A phenylalanine in a surface loop, with acidic residues close by on either side, is the landmark of this site on a DUF4174 domain-containing protein from Rhodonellum. Facing it is a helical minibinder of 93 residues. Every structure and outcome here is computed, and none has been measured in the lab.

The target: MGLYWMILAMMMMAGQDNDLKLEDLKWKNRVVLFFPEGGEQELDFTDSLLLEMKDRKLALFVFEGSPFTNHEKTFSLNEIDQLQKRYQMGSTKSCWVLIGLDGGVKLRREGNLDMDLVFKTIDSMPMRVSEKKEISSITIQLIYY

The starting binder: MLREIIKKFNEIYKEFKKEYGSNPEFKPLLPLMRMYFYNKFVNKNLGKKKDEATLEDLEKFLEKMKELIKFALGEEYAEFFEKFKERFLKALQ

Modelled complex:
Amino acid sequence: MGLYWMILAMMMMAGQDNDLKLEDLKWKNRVVLFFPEGGEQELDFTDSLLLEMKDRKLALFVFEGSPFTNHEKTFSLNEIDQLQKRYQMGSTKSCWVLIGLDGGVKLRREGNLDMDLVFKTIDSMPMRVSEKKEISSITIQLIYY
Amino acid sequence: MLREIIKKFNEIYKEFKKEYGSNPEFKPLLPLMRMYFYNKFVNKNLGKKKDEATLEDLEKFLEKMKELIKFALGEEYAEFFEKFKERFLKALQ
């Protein structure tokens, strides 16, 4: 266990941009923090899934034994510790949260990460609905001209 | 080319996870390789239509990753990654 984290830290240090804080993402990204417990969830990170996340300004951070992010920066170890305390809150089960652009928690769930639920929830948000209407309006204008 | 690269990476990753997922020595390296690949290669190339990632770009990146593994963890882990790299590049043709 400690050996694994030493290996991870050494590789990150050798090529690192790991000074991200959650506050840096406010009004830039919607955020999912996933704290898996025990077994690994198999997510298939296809280019389609990654583009769907990008279209929604969604940054996913998976912690612990199967780390992953689609963001270009990673959280520091201190920030990870603080995020675990604030959002995992001592849970002994897998858990995840969806954080909106305003920094507020929009979903909190235990168990496996449900990306369909995440996308459905984001797509119902007022700011997301406005984003889609603007894109559709631009597309219609380009088609008719 | 990025779509094909991601697809083949995931295929080979799943194969290695099946083959080595019970090996306590190499099991911890697999998710680290995946995270580094997505963080340093995929994210930088995602959505770029004109500057689509090439096989040459991938080969240079994978050699850089091998050297990082060698420096941080030693030759045995670098040789393990070389097996992954060779199978991955072969699958891309």

That phenylalanine is the target's Phe45. Binder helix 1 runs along its acidic neighbors, while helix 2 reaches both Phe45 and the target loop around Phe68. Each variant is compared with the reference, the best design so far. Residues belong to the binder unless assigned to the target.

What does p.Arg3Lys/p.Pro31Lys do in helices 1 and 2?

Result: The variant ranks lower. Arg3 forms a salt bridge with target Asp47 in the reference, and Pro31 grazes target Gly65, Ser66 and Pro67. With both lysines there is no reliable pose, so the contacts cannot single out either swap.

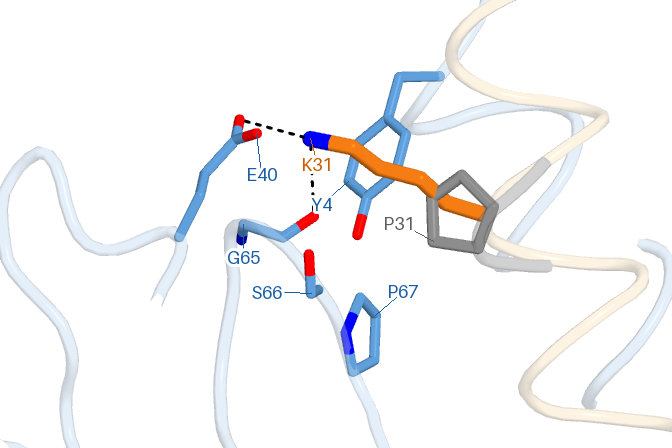
The p.Pro31Lys swap near target Tyr4, Ser66 and Pro67, with the old side chain gray, the new one orange and target residues blue. Only one of the repeated predictions is pictured each time, with dashes for its possible hydrogen bonds; a bond that most other predictions lack is treated as absent in the text.

How does removing a charge with p.Arg3Gln fare?

Result: It ranks about level. Gln3 still lies against target Asp47 but cannot form a salt bridge, which suggests that this charge pair is dispensable.

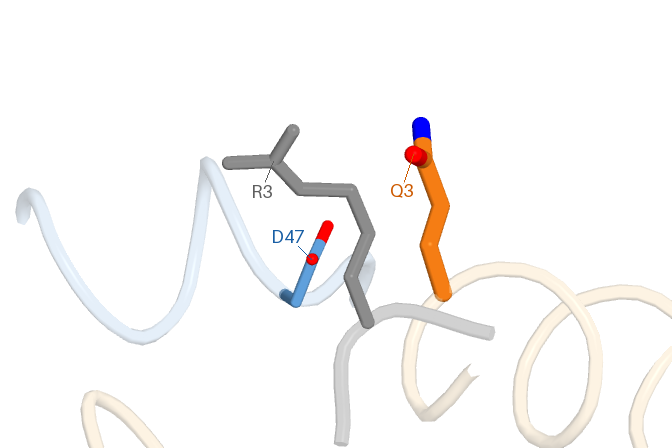
The p.Arg3Gln swap beside target Asp47.

What about p.Arg34Gly/p.Gly47Met?

Result: The pair underperforms in silico. Arg34 only brushes target Leu43 and Ser66, as the loop residue Gly47 does target Leu51, and the variant has no dependable pose. Glycine may loosen helix 2, or methionine may restrict the loop.

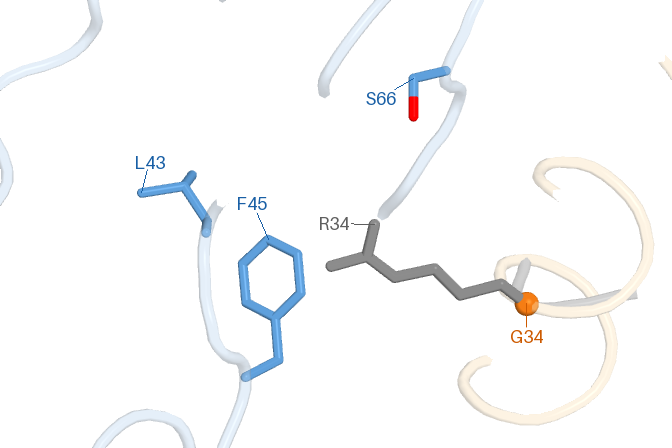
The p.Arg34Gly swap, laid onto the reference pose, with target Leu43, Phe45 and Ser66.

How does the binder respond to p.Asn10Asp/p.Ala72Gly?

Result: It is predicted to bind worse, and its placement becomes uncertain. Asn10 sits at the edge of target Asp44 and Phe45, where an aspartate could be repelled. Glycine also removes the methyl group with which Ala72 meets target Met10. Either change could be responsible.

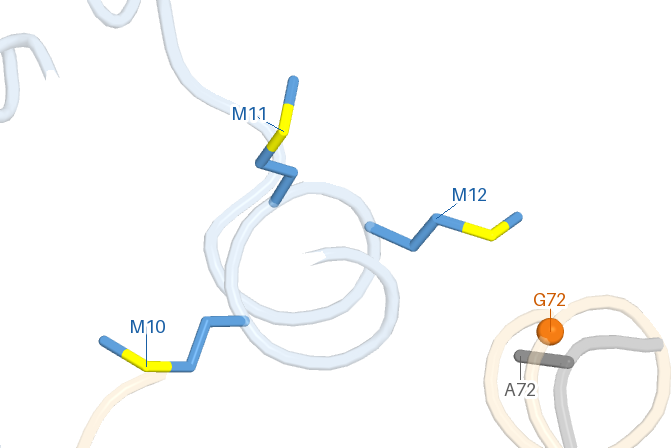
The p.Ala72Gly swap with target Met10, Met11 and Met12.

What comes of p.Gly47Ser/p.Leu73Val?

Result: The ranking hardly moves. Ser47 loses the faint touch on target Leu51, and neither leucine nor valine at 73 makes lasting contact. Elsewhere, Lys17 loses its salt bridge to target Glu40 while Met35 gains target Phe68.

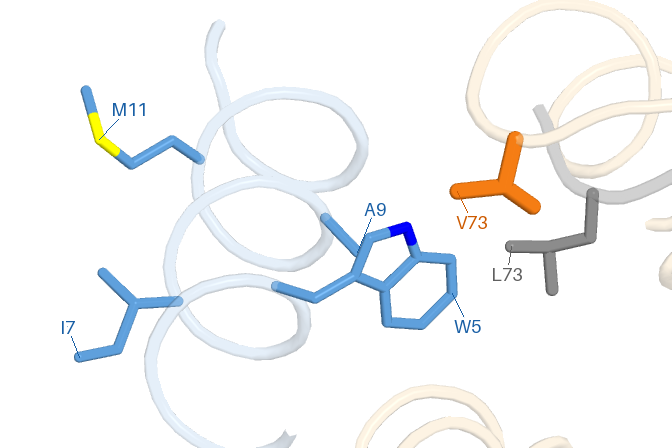
The p.Leu73Val swap with target Trp5, Ile7 and Met11.

What happens when p.Pro28Ala/p.Pro31Ile replaces two prolines in helix 2?

Result: The calculation has no real preference. Position 28 stays clear of the target, while the larger Ile31 settles against target Pro67. Asn43 meanwhile loses target Asn70, perhaps offsetting that hydrophobic contact.

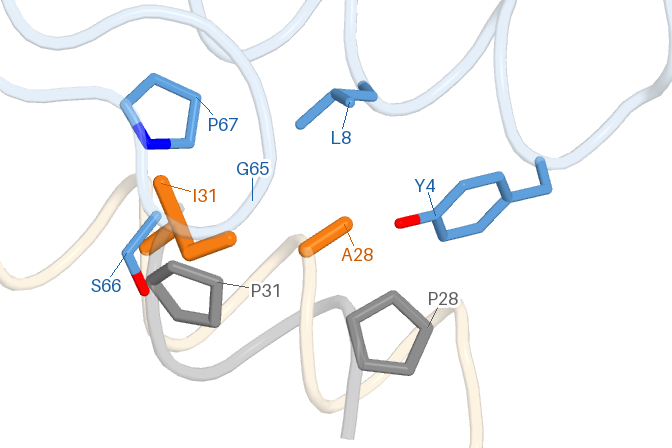
The p.Pro31Ile and p.Pro28Ala swaps with target Tyr4, Leu8 and Pro67.

Where does p.Arg34Tyr/p.Leu73Lys land?

Result: It ranks worse, with no trustworthy pose. An aromatic ring replaces the flexible arginine near target Leu43 and Ser66, and a charge enters helix 3. Both variants that replace Arg34 have ranked lower, though each carries another swap.

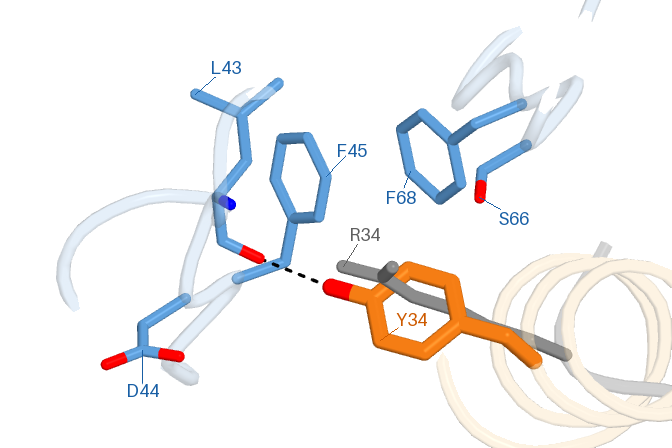
The p.Arg34Tyr swap with target Leu43, Phe45, Ser66 and Phe68.

What is the effect of p.Asn10Asp/p.Tyr38Phe?

Result: The calculation disfavors it and finds no settled pose. Tyr38 nestles among target Phe45, Leu50 and Phe68 and hydrogen-bonds to the Phe45 backbone. Phenylalanine keeps the ring but lacks the hydroxyl. That loss is a plausible cause, but so is Asp10, now present in two lower-ranking variants.

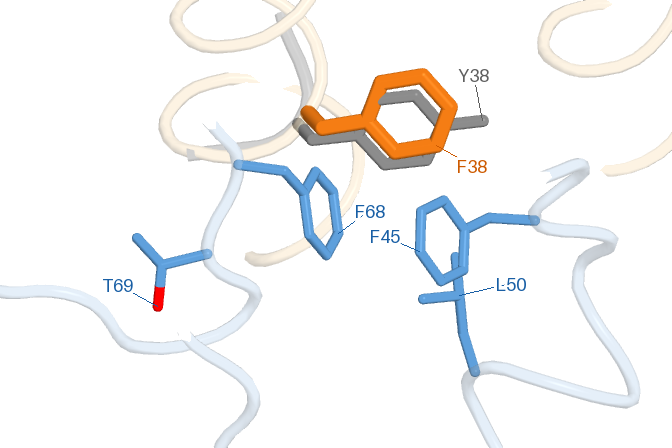
The p.Tyr38Phe swap among target Phe45, Leu50 and Phe68.

How does p.Pro28Ser/p.Leu73Lys compare?

Result: It roughly ties with the reference. Both positions gain contacts, Ser28 with target Trp5 and Lys73 with target Tyr4, Trp5 and Leu8, so extra contact alone does not raise the ranking. Since Lys73 is tolerated here, Tyr34 looks the likelier problem in their earlier pairing.

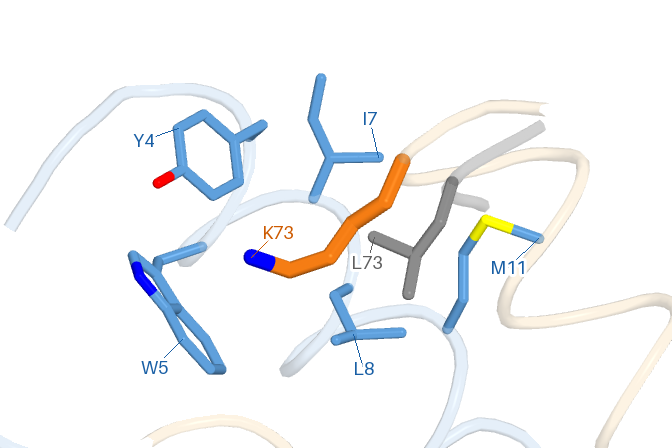
The p.Leu73Lys swap with target Tyr4, Trp5 and Leu8.

What does p.Arg3Lys do alone?

Result: Predicted binding is essentially unchanged. Like glutamine, lysine rests against target Asp47 without a salt bridge. This points to Lys31, alone or in combination, as the trouble in the first variant.

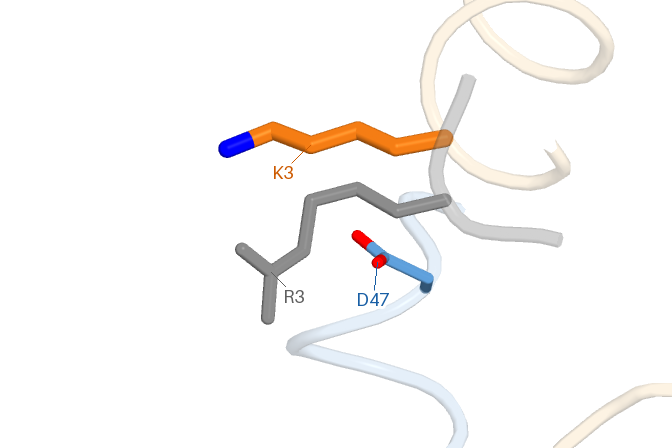
The p.Arg3Lys swap beside target Asp47.

And p.Arg3Val/p.Leu32Glu?

Result: This variant ranks lower and has no convincing pose. Leu32 lies against target Ile7, a greasy surface where a carboxylate would be costly to bury. Glu32 is the natural suspect, although valine at 3 is not tested separately.

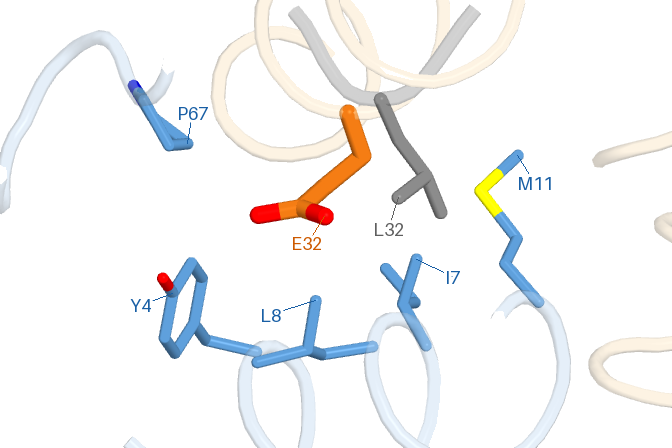
The p.Leu32Glu swap with target Tyr4, Ile7 and Leu8.

What follows from shortening a polar side chain in helix 2 with p.Asn39Ser?

Result: The variant outperforms the reference in silico and takes its place. Ser39 keeps asparagine's hydrogen bond to the backbone of target His71 and adds one to target Gln16. Met35 gains target Phe68, while Asn43 slips off target Asn70. The compact hydroxyl probably fits better beside this loop.

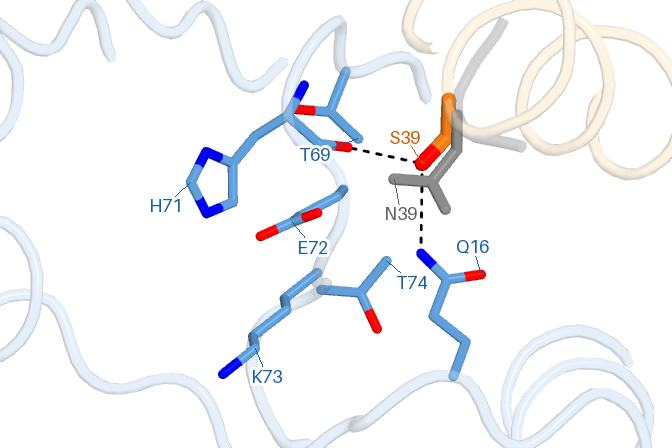
The p.Asn39Ser swap with target Gln16, His71 and Glu72.

With Ser39 in place, what does p.Met35Leu/p.Phe81Val do?

Result: It ranks higher, and both swaps carry forward. Leu35 keeps methionine's contacts with target Pro67 and Phe68 and trades target Met11 for Thr69. The pose shifts: Asn43 hydrogen-bonds to the backbone of target Asn70, and helix 3 gives up contacts with target Met10, Met13 and Ala14. Branched leucine may suit the loop, but position 81, which has no stable target contact before or after, could act through the binder's fold.

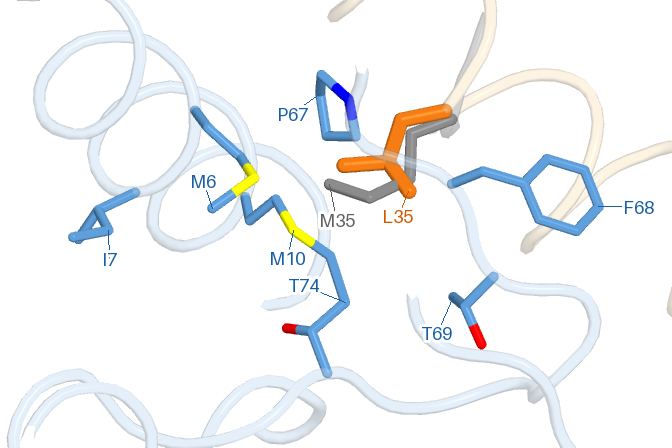
The p.Met35Leu swap with target Pro67, Phe68 and Thr69.

How does p.Arg3Lys/p.Leu29Ala fare on this background?

Result: It is predicted to bind far better and becomes the reference. Lys3 gives up the salt bridge to target Asp47 while staying in contact, and neither residue at 29 engages the target. The gains lie elsewhere: Lys17 pairs with target Glu42, Pro31 meets target Tyr4, and Arg34 hydrogen-bonds to the backbone of target Pro67. Because Lys3 was neutral earlier, a smaller residue at 29 may help helix 2 settle, but neither swap is isolated on this background.

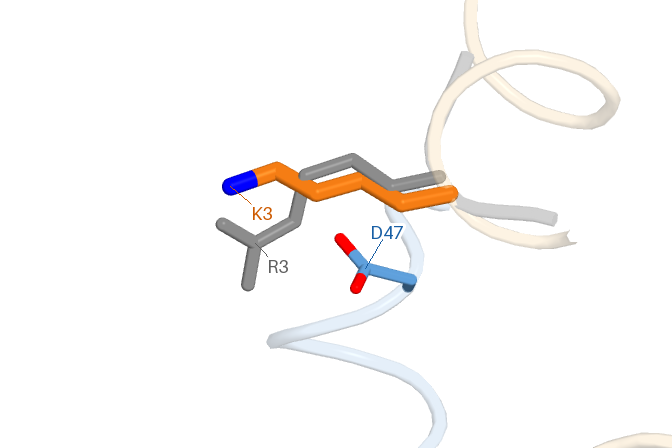
The p.Arg3Lys swap next to target Asp47.

What does an aromatic ring do in the binder's loop, with p.Leu46Phe?

Result: The design ranks far lower. Phe46 still touches target Leu50, Leu51 and Lys54, but the hydrogen bond from leucine's backbone to Lys54 is gone. Ile6 also loses target Thr46, and Asn43 its bond to target Asn70, though Ala72 gains target Met11. The bulkier ring seems to nudge the binder out of position.

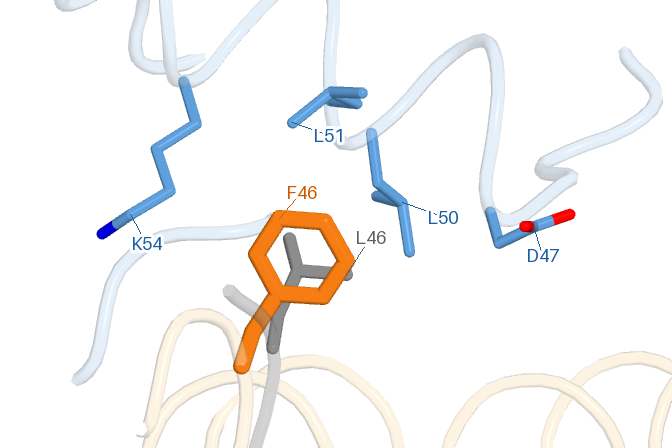
The p.Leu46Phe swap against target Leu50, Leu51 and Lys54.

What about p.Lys14Pro/p.Leu46Ala?

Result: The calculation strongly disfavors it, and no reliable pose emerges. Proline cannot make Lys14's salt bridge to target Asp44 and may kink helix 1. Alanine is probably too short to cover target Leu50 and Leu51. The two effects cannot be separated.

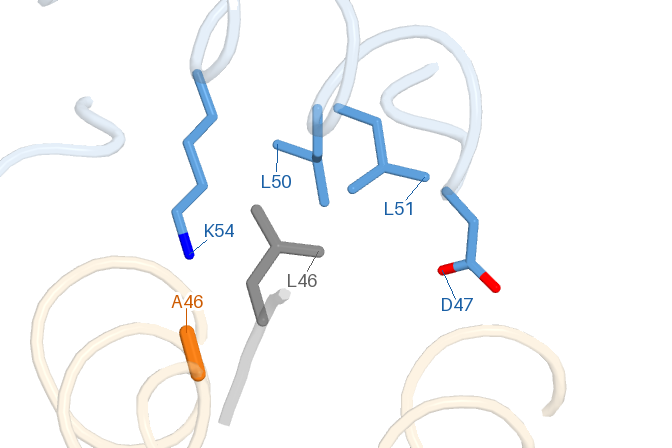
The p.Leu46Ala swap with target Leu50, Leu51 and Lys54.

How do two arginines in helix 1, p.Lys3Arg/p.Ile6Arg, compare?

Result: They rank far worse. Arg3 touches target Asp47 much as lysine does. Arg6 keeps isoleucine's contacts with target Thr46 and Asp47, adding a salt bridge to Asp47 and a hydrogen bond to the target's Phe45 backbone. However, Tyr38 loses its own bond to that backbone, Lys14 lets go of target Asp44, and Arg34 loses its bond to target Pro67. Arg6 may be displacing a better network, though it is not tested alone.

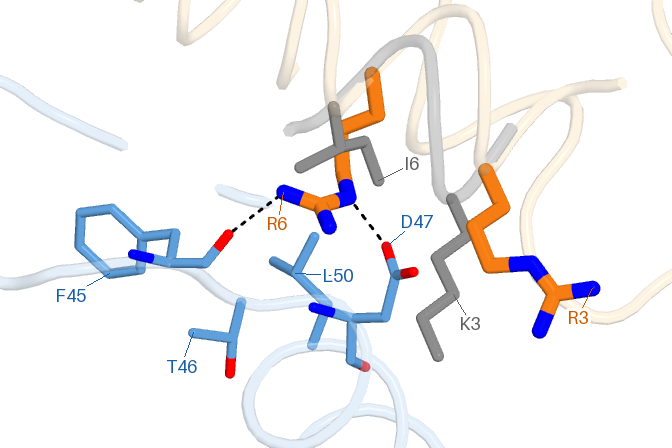
The p.Ile6Arg and p.Lys3Arg swaps with target Phe45, Thr46 and Asp47.

The best design overall carries p.Arg3Lys/p.Leu29Ala/p.Met35Leu/p.Asn39Ser/p.Phe81Val. It ranks far above the start, and its interface is predicted with confidence.

Its sequence: MLKEIIKKFNEIYKEFKKEYGSNPEFKPALPLMRLYFYSKFVNKNLGKKKDEATLEDLEKFLEKMKELIKFALGEEYAEFVEKFKERFLKALQ

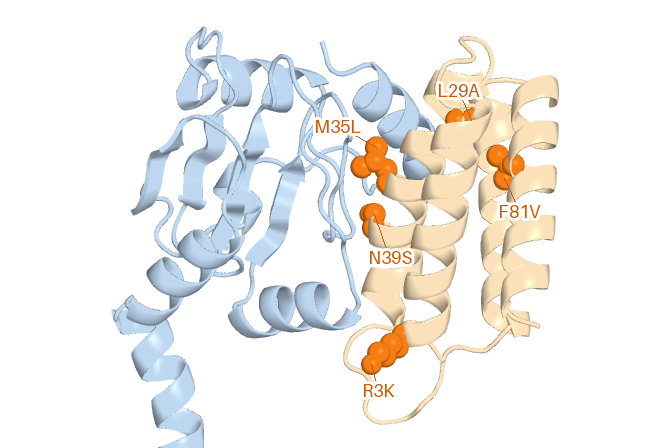
The final complex, with the target pale blue, the binder pale orange and side chains that differ from the start as orange spheres.

For this target, the predictions favor hydrophobic side chains of the right size, surrounded by hydrogen bonds to loop backbones. Tyr38 fits among target Phe45, Leu50 and Phe68, and Leu46 covers target Leu50 and Leu51. Leu32, Leu35 and Tyr36 meet the greasy target helix around Leu8, with Leu35 also reaching target Pro67 and Phe68.

On the polar side, the favored design uses Asn10 and the Tyr38 hydroxyl for the target's Phe45 backbone, and Arg34, a small Ser39 and Asn43 for the target backbone at Pro67, His71 and Asn70. Lysines at 14, 17 and 40 answer acidic target residues, while position 3 needs no salt bridge. Smaller residues at 29 and 81 accompany gains without steady target contact.

The clearest predicted warning is against an aromatic ring at 46. With less certainty, since these swaps come in pairs, the predictions also argue against acids at 10 or 32, lysine at 31, arginine at 6, proline at 14, alanine at 46, replacing Arg34 and removing the hydroxyl of Tyr38.